The starting design is a helical minibinder of 77 residues, set against bleomycin resistance protein.

Target sequence: MSASRIKHISPILAAASVEETVSFYGEVLGFQVVLQSADYGIVEKDGCTIHFTKAHDESVMEAVRGHAEIYIEVEDIQEIWQRVQPFRDRYKITELAERPYGMTEFHVIDPNDCLIFVGQETR

Starting binder: GLKEYKEQFLKARKEYGELFSAPEEDKKIVKNLKKIFKKDLDKGIDYLSENASKMKNQSIANFFMMMLLGLKKVEEQ

Computed backbone of the complex, before any changes:
């Protein structure tokens, strides 16, 4: 083995409230909260992590809202689709659909307006 | 097929406009995109490319671009 391999890539996202953000990922998407302070948070599921850093002031949040997206590829989209159904009255969750780019996916908006894609390769 | 994906795009446009309380500027761009897209997919892609930077919600613009490019690939097959 002559080349180093990537182990993980973890997004680090701005959050208006670390507490609210990690609670959302835990409640809606089933992540485990593995670090939480006023200024930093980490959630984990299946060996994958997402980090959150407290935005220093409102102008940071104004700059990032509507500009952040993550793609969560899953092995069983139907299972996670069923998991999120009870939350559709409280949170911004779209319909599950087969997309023309080869993914069957739905979308979730987190408390910081991050657009979360949750998907599985079609077929 | 292509027809079903085109209808899905139109449904997604409406869903995002209602669900996410899009600003008026974003709504105007998305409305114009629908009109252009129904006539010519290539022109729809061009329109979104030229106007996405004016949208307050860039994430929605990025998703719509993914959809249109996917539709183009399906159309070419």
């Amino acid at each position: 083995m002559s080349a180093s391999r990537i182990k993980h890539i973890s997004p680090i996202l701005a959050a208006a409230s670390v507490e609210e953000t990690v609670s959302f990922y835990g409640e809606v998407l089933g992540f485990q909260v593995v670090l939480q302070s006023a200024d930093y948070g980490i959630v984990e599921k299946d060996g994958c992590t997402i980090h959150f850093t407290k935005a220093h002031d409102e102008s940071v949040m104004e700059a990032v809202r509507g500009h952040a997206e993550i793609y969560i590829e899953v092995e069983d989209i139907q299972e996670i689709w069923q998991r999120v159904q009870p939350f559709r009255d409280r949170y911004k969750i779209t319909e599950l659909a087969e997309r023309p780019y080869g993914m069957t996916e739905f979308h979730v908006i987190d408390p910081n307006d991050c657009l979360i894609f949750v998907g599985q390769e079609t077929r | 097929g292509l027809k079903e994906y085109k209808e899905q795009f139109l449904k997604a446009r409406k869903e995002y406009g209602e669900l996410f309380s899009a600003p008026e500027e974003d709504k105007k761009i998305v409305k114009n995109l629908k009109k252009i897209f129904k006539k010519d997919l290539d022109k729809g892609i061009d329109y979104l490319s030229e106007n996405a930077s004016k949208m307050k919600n860039q994430s929605i613009a990025n998703f719509f671009m993914m959809m249109l490019l996917g539709l183009k690939k399906v159309e070419e097959q």

Binder helices 1 and 4 lie across a surface of strands and loops. On helix 1, Y5 and Q8 meet the target's E98–P100 stretch, while E15, Y16, L19 and F20 cover target K92, T94, H107 and I109. Helix 4 begins with hydrogen bonds to target G66, A68 and E69, then lays hydrophobic side chains on target P100, Y101, H107 and F117. All structures and binding effects here are computed, with none measured. Each step is compared with the baseline, the best design up to that point.

## Step 1: Y5F

When Y5F is modeled, the complex is stabilized, and this becomes the baseline. The binder gives up a hydrogen bond to target E98, but the ring still rests on target E98, R99 and P100. Presumably the ring does the useful work, and the hydroxyl's bond does not repay the cost of shedding water.

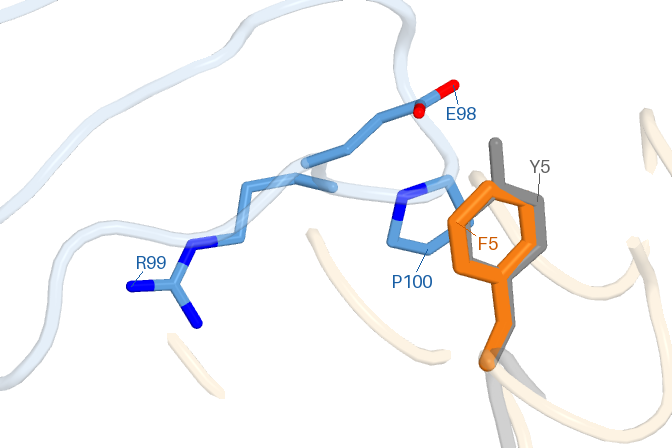
Y5F beside target E98, R99 and P100, with the old side chain gray, the new one orange and target residues blue. Throughout, dashed lines are the polar contacts of just the one model drawn; only those that persist from model to model count as bonds in the text.

## Step 2: R13L/G17I/E18K

The predicted binding call for R13L/G17I/E18K is a gain, and all three are carried forward. None of these helix 1 positions holds a steady contact with the target, before or after. Replacing a mid-helix glycine may firm up the binder, but the replacements cannot be separated.

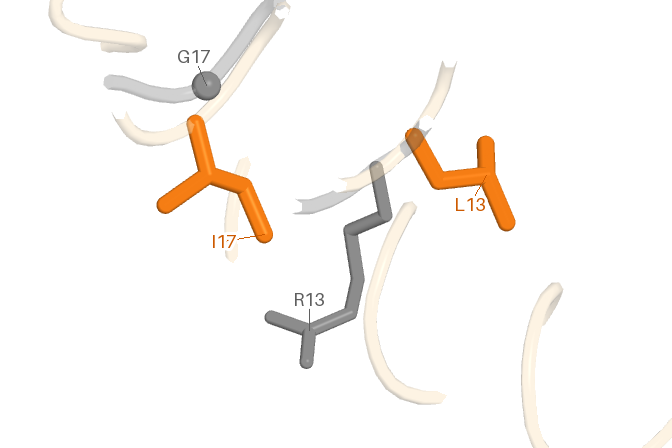
R13L and G17I, with no target residue near enough to draw.

## Step 3: F5M/E15R/M66E

With F5M/E15R/M66E, predicted binding is greatly diminished. The variant cannot be placed reliably, so its contacts are unknown. It removes the ring from target E98–P100, reverses a charge beside target T94, and puts a carboxylate where methionine lay on target Y101 and F117. Any of these could hurt, and the baseline stays.

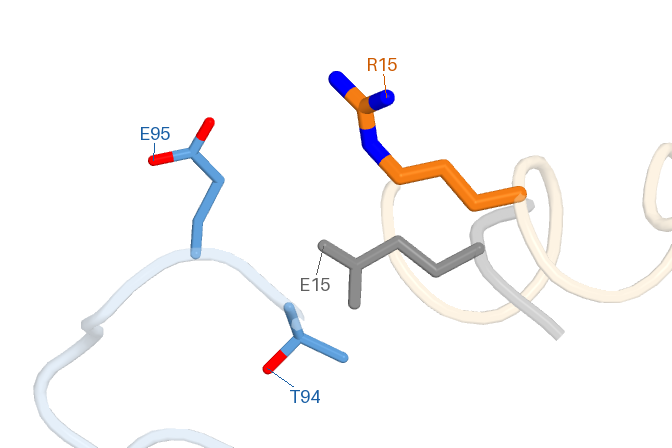
E15R near target T94 and E95, with the variant laid onto the earlier design's pose.

## Step 4: S59H/L71F

The S59H/L71F variant, modeled with the target, appears a far weaker binder. Histidine reaches target E69 and the D113 backbone, but binder residues 58 and 59 both lose their hydrogen bonds to target G66. F71 touches target P100, as leucine did. A likely reading is that histidine crowds the start of helix 4, though F71 may contribute.

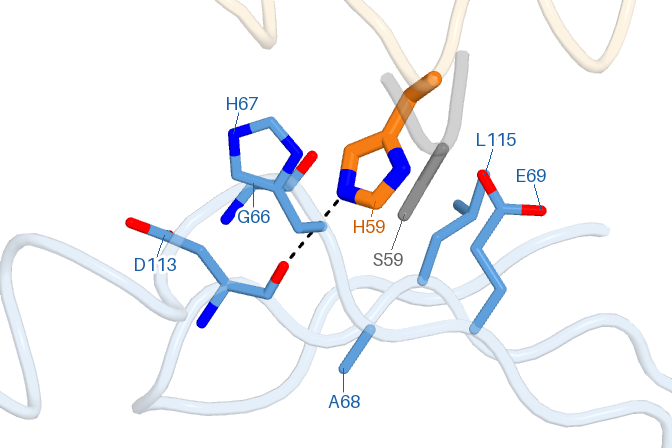
S59H among target G66, H67, A68, E69, D113 and L115.

## Step 5: S59G

S59G compromises predicted affinity. Glycine keeps the main-chain bond to target G66, but loses serine's bonds to the target backbone and its packing on target E69 and L115. Farther along, binder L71 and V74 leave target P100. The site seems to need some side chain, and glycine may also loosen the helix.

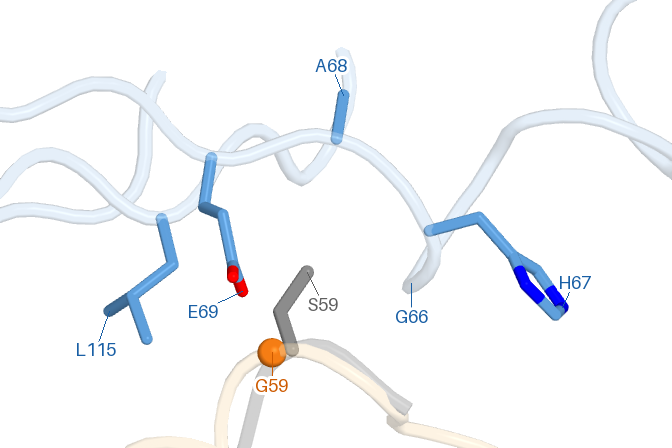
S59G with target G66, H67, A68, E69 and L115.

## Step 6: S59A/M66L

When S59A/M66L is modeled, the complex is about as stable as before, and the baseline is kept. Alanine lacks the hydroxyl but retains the main-chain bond to target G66 and the packing on target E69 and L115. L66 holds target Y101 while losing F117. Unless the replacements offset each other, a snug fit at 59 matters more than the hydroxyl.

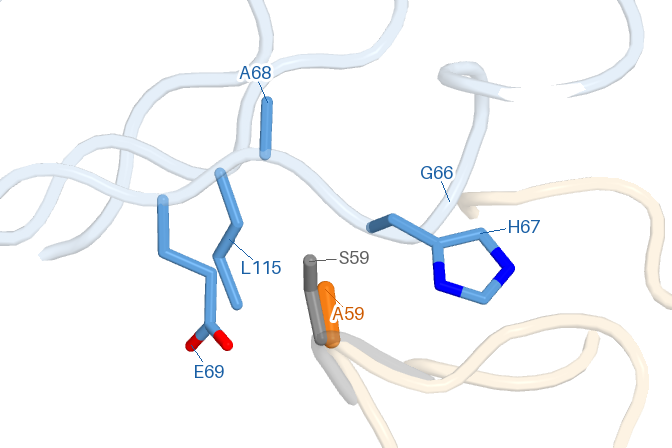
S59A with target G66, H67, A68, E69 and L115.

## Step 7: L19W/K56Y/M67Y

The computed call for L19W/K56Y/M67Y is a loss. Tryptophan extends position 19 from target T94 onto K92, I93 and I109, while loop residue 56 still only grazes the target. Y67 keeps target P100 and Y101 but loses R99, and binder E15 comes off target T94. The added aromatic bulk brings no net benefit, and the contacts single out no cause.

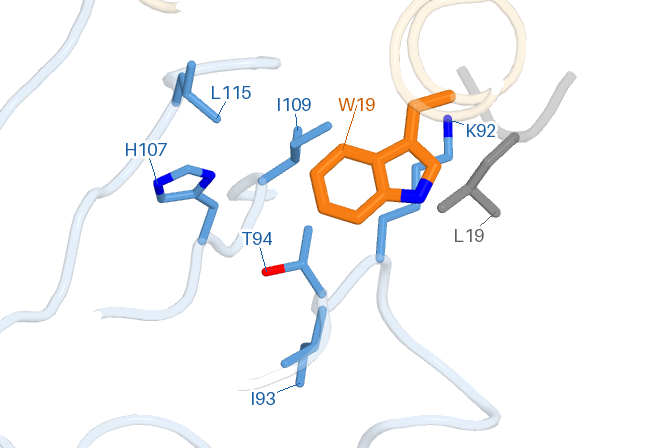
L19W with target K92, I93, T94, H107, I109 and L115, the old binder laid onto the new pose.

## Step 8: K14E/L71I

With K14E/L71I, predicted binding is enhanced, giving a new baseline. Position 14 has no lasting target contact in either form, and isoleucine sits on target P100 as leucine did. Binder L19 gains target I109 and F20 gains target D113, while E15 and M67 each lose a contact. Similar shifts brought no gain in step 6, so they hardly explain this one.

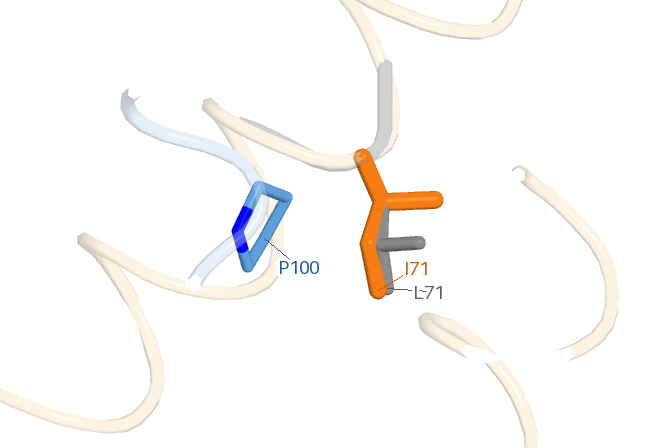
L71I against target P100.

## Step 9: F5A

The modeled F5A variant looks a much weaker binder. Where the ring covered target E98, R99 and P100, alanine just brushes P100. Binder Q8 also loses its hydrogen bonds to the target's E98 backbone and R99, suggesting that the ring both buries surface and positions its neighbor.

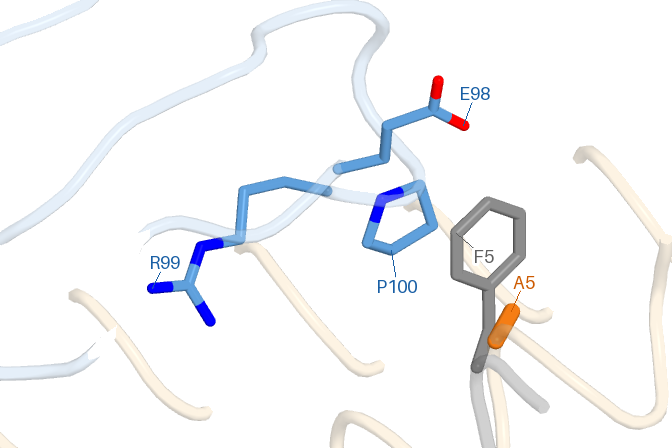
F5A beside target E98, R99 and P100.

## Step 10: L19F/Q58E/I71L

L19F/Q58E/I71L severely compromises predicted affinity. F19 loses target I109 and scarcely reaches K92, E58 keeps its main-chain bond to target G66 but leaves H67, and L71 only skims target P100. Binder Y16 also comes away from target T94 and H107. With so many contacts weakened together, no one replacement can be blamed.

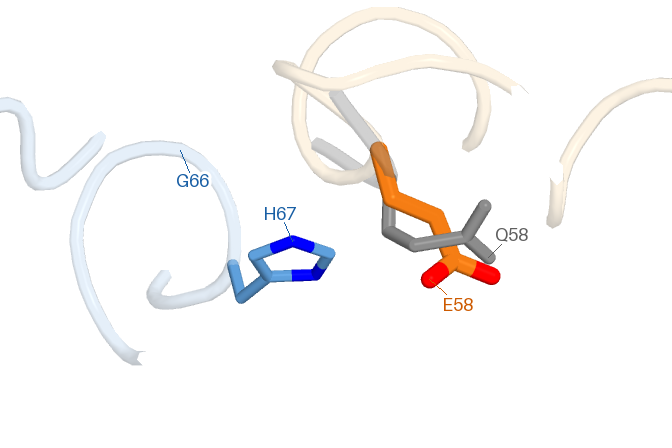
Q58E beside target G66 and H67.

## Step 11: F63H

When F63H is modeled, the complex is strongly destabilized. Histidine still lies on target H107 and F117, and even adds a hydrogen bond to target Y101. However, binder Y16 loses target T94 and H107. This aromatic patch probably prefers a nonpolar ring, and an imidazole may disturb the tyrosine that shares H107 with it.

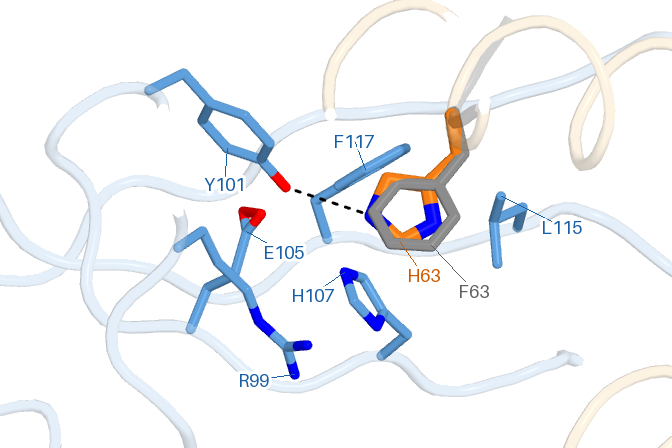
F63H among target R99, Y101, E105, H107, L115 and F117.

## Step 12: F5G/K56S

The predicted call for F5G/K56S is a large loss. Glycine leaves the target's E98–P100 stretch nearly bare, and binder Q8 loses its bond to target R99. Serine removes only a glancing contact with target G66 and H67. Since F5A alone does comparable damage, the missing ring is the likelier cause.

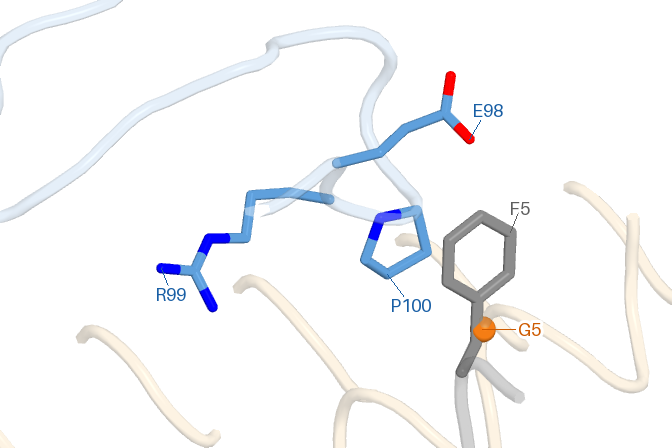
F5G beside target E98, R99 and P100.

## Step 13: F20Q

With F20Q, computed binding is sharply diminished. Phenylalanine lay against target I109, D113 and L115, whereas glutamine finds no steady partner. Binder Y16 again loses target T94 and H107. A polar amide is a poor match for two aliphatic side chains, and F20 seems to hold this end of helix 1 down.

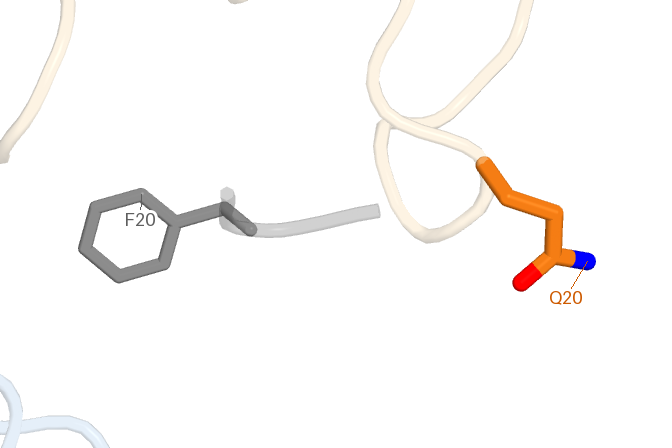
F20Q with the old binder laid onto the new pose and no target residue near enough to draw.

## Step 14: Y16H/K56F

The Y16H/K56F variant appears a weaker binder in the model. Histidine keeps the hydrogen bond to target H107 but loses tyrosine's packing on target T94 and H107. F56 remains at the fringe, though neighboring binder N57 leaves target G66. The bond alone may be too little at position 16, but F56 could share the cost.

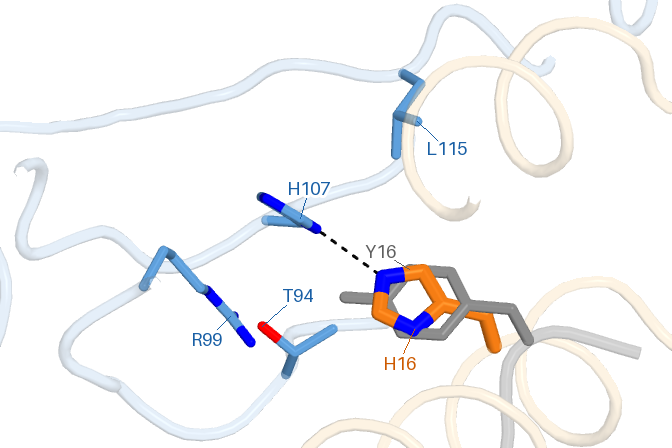
Y16H with target T94, R99, H107 and L115.

## Step 15: E15Q

E15Q greatly compromises predicted affinity. Glutamate only grazed target T94, and glutamine makes no stable contact, so the direct change does not explain a loss this large. Binder Y16 loses target T94 and H107, which hints that the charge helps position helix 1 indirectly.

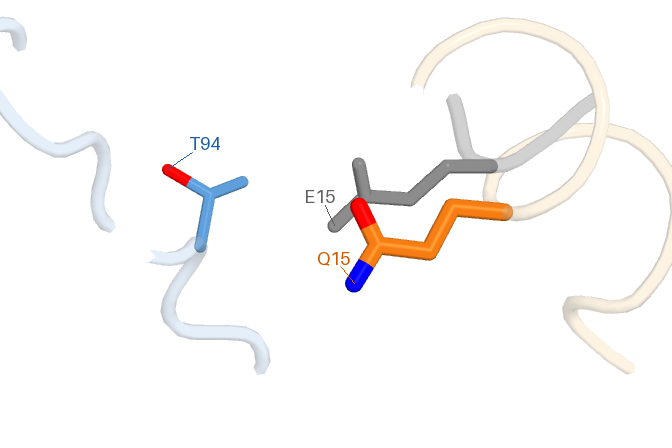
E15Q near target T94.

## Step 16: F5Q/E15D/Q58K

When F5Q/E15D/Q58K is modeled, the complex is badly destabilized. Q5 touches target P100 but leaves E98 and R99, and binder Q8 loses both hydrogen bonds, as with F5A. D15 still skims target T94, and K58 keeps its contacts with target G66 and H67. Losing the ring is the most plausible cause, though it is not isolated here.

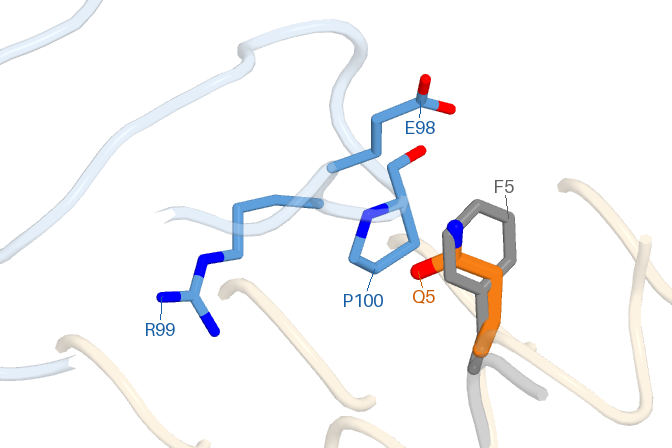
F5Q beside target E98, R99 and P100.

## Step 17: S59Y/N62H/V74Y

The computed call for S59Y/N62H/V74Y is a heavy loss. Y59 gains a hydrogen bond to target D113 but gives up serine's bonds to target E69 and the nearby backbone. H62 still bonds to target E69, Y74 leaves target P100, and binder Y16 loses target T94 and H107. As in step 4, a ring at 59 may be too large, although it is never tested alone.

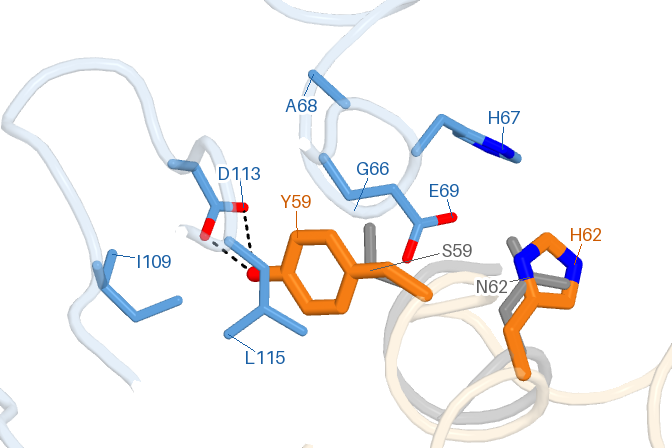
S59Y and N62H among target G66, H67, A68, E69, I109, D113 and L115.

## Step 18: Q8N/K56R/G70A

With Q8N/K56R/G70A, predicted binding is diminished. The shorter N8 still bonds to the target's E98 backbone but no longer to R99, and R56 has no steady contact. A70 adds packing on target P100 and Y101, while binder L19 loses target I109 and F20 loses target D113. Either the shorter amide or the added methyl could be shifting the fit.

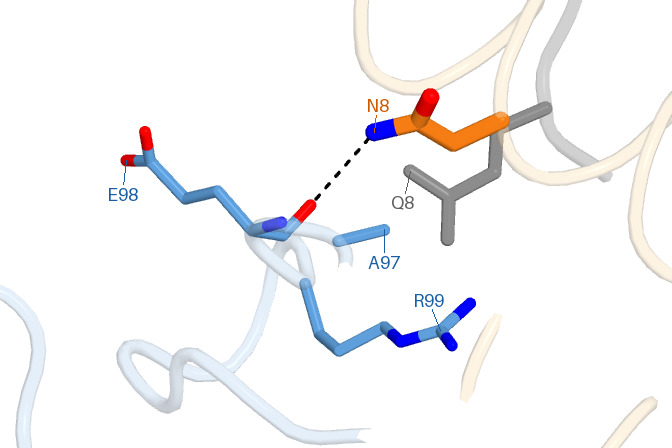
Q8N beside target A97, E98 and R99.

## What the target wants

The best design is the step 8 baseline, carrying Y5F/R13L/K14E/G17I/E18K/L71I. It is predicted to bind far better than the start, with a confidently modeled interface.

Final binder: GLKEFKEQFLKALEEYIKLFSAPEEDKKIVKNLKKIFKKDLDKGIDYLSENASKMKNQSIANFFMMMLLGIKKVEEQ

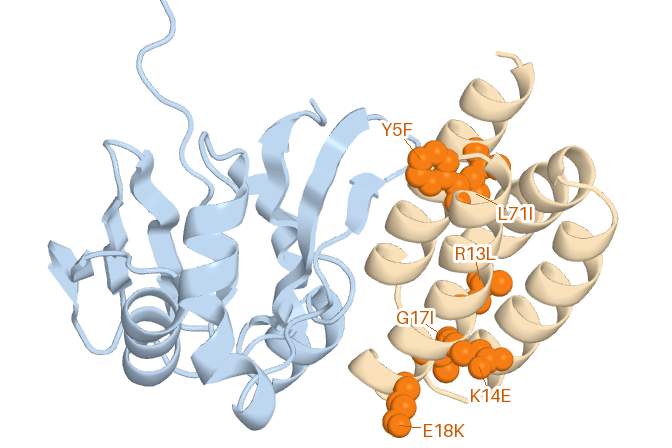
The final complex, with the target pale blue, the binder pale orange and side chains that differ from the start as orange spheres.

The predictions favor nonpolar rings at three binder positions: F5 on target E98–P100, F20 on target I109 and L115, and F63 on target H107 and F117. Each suffers badly from a single smaller or more polar replacement. They also favor keeping Y16 against target T94 and H107, contacts that vanish in many of the weakest variants, and E15 beside it for reasons that remain unclear.

At the start of helix 4, the models prefer a small side chain at 59, serine or perhaps alanine, with main-chain bonds to target G66 and binder N62 bonding to target E69. On less direct evidence, they favor Q8 reaching target R99, leucine at 19, and flexible or aliphatic hydrophobes at 66, 67, 71 and 74 around target P100 and Y101.

The predictions argue against glycine or a bulky ring at 59, and against trading hydrophobic packing for an extra hydrogen bond.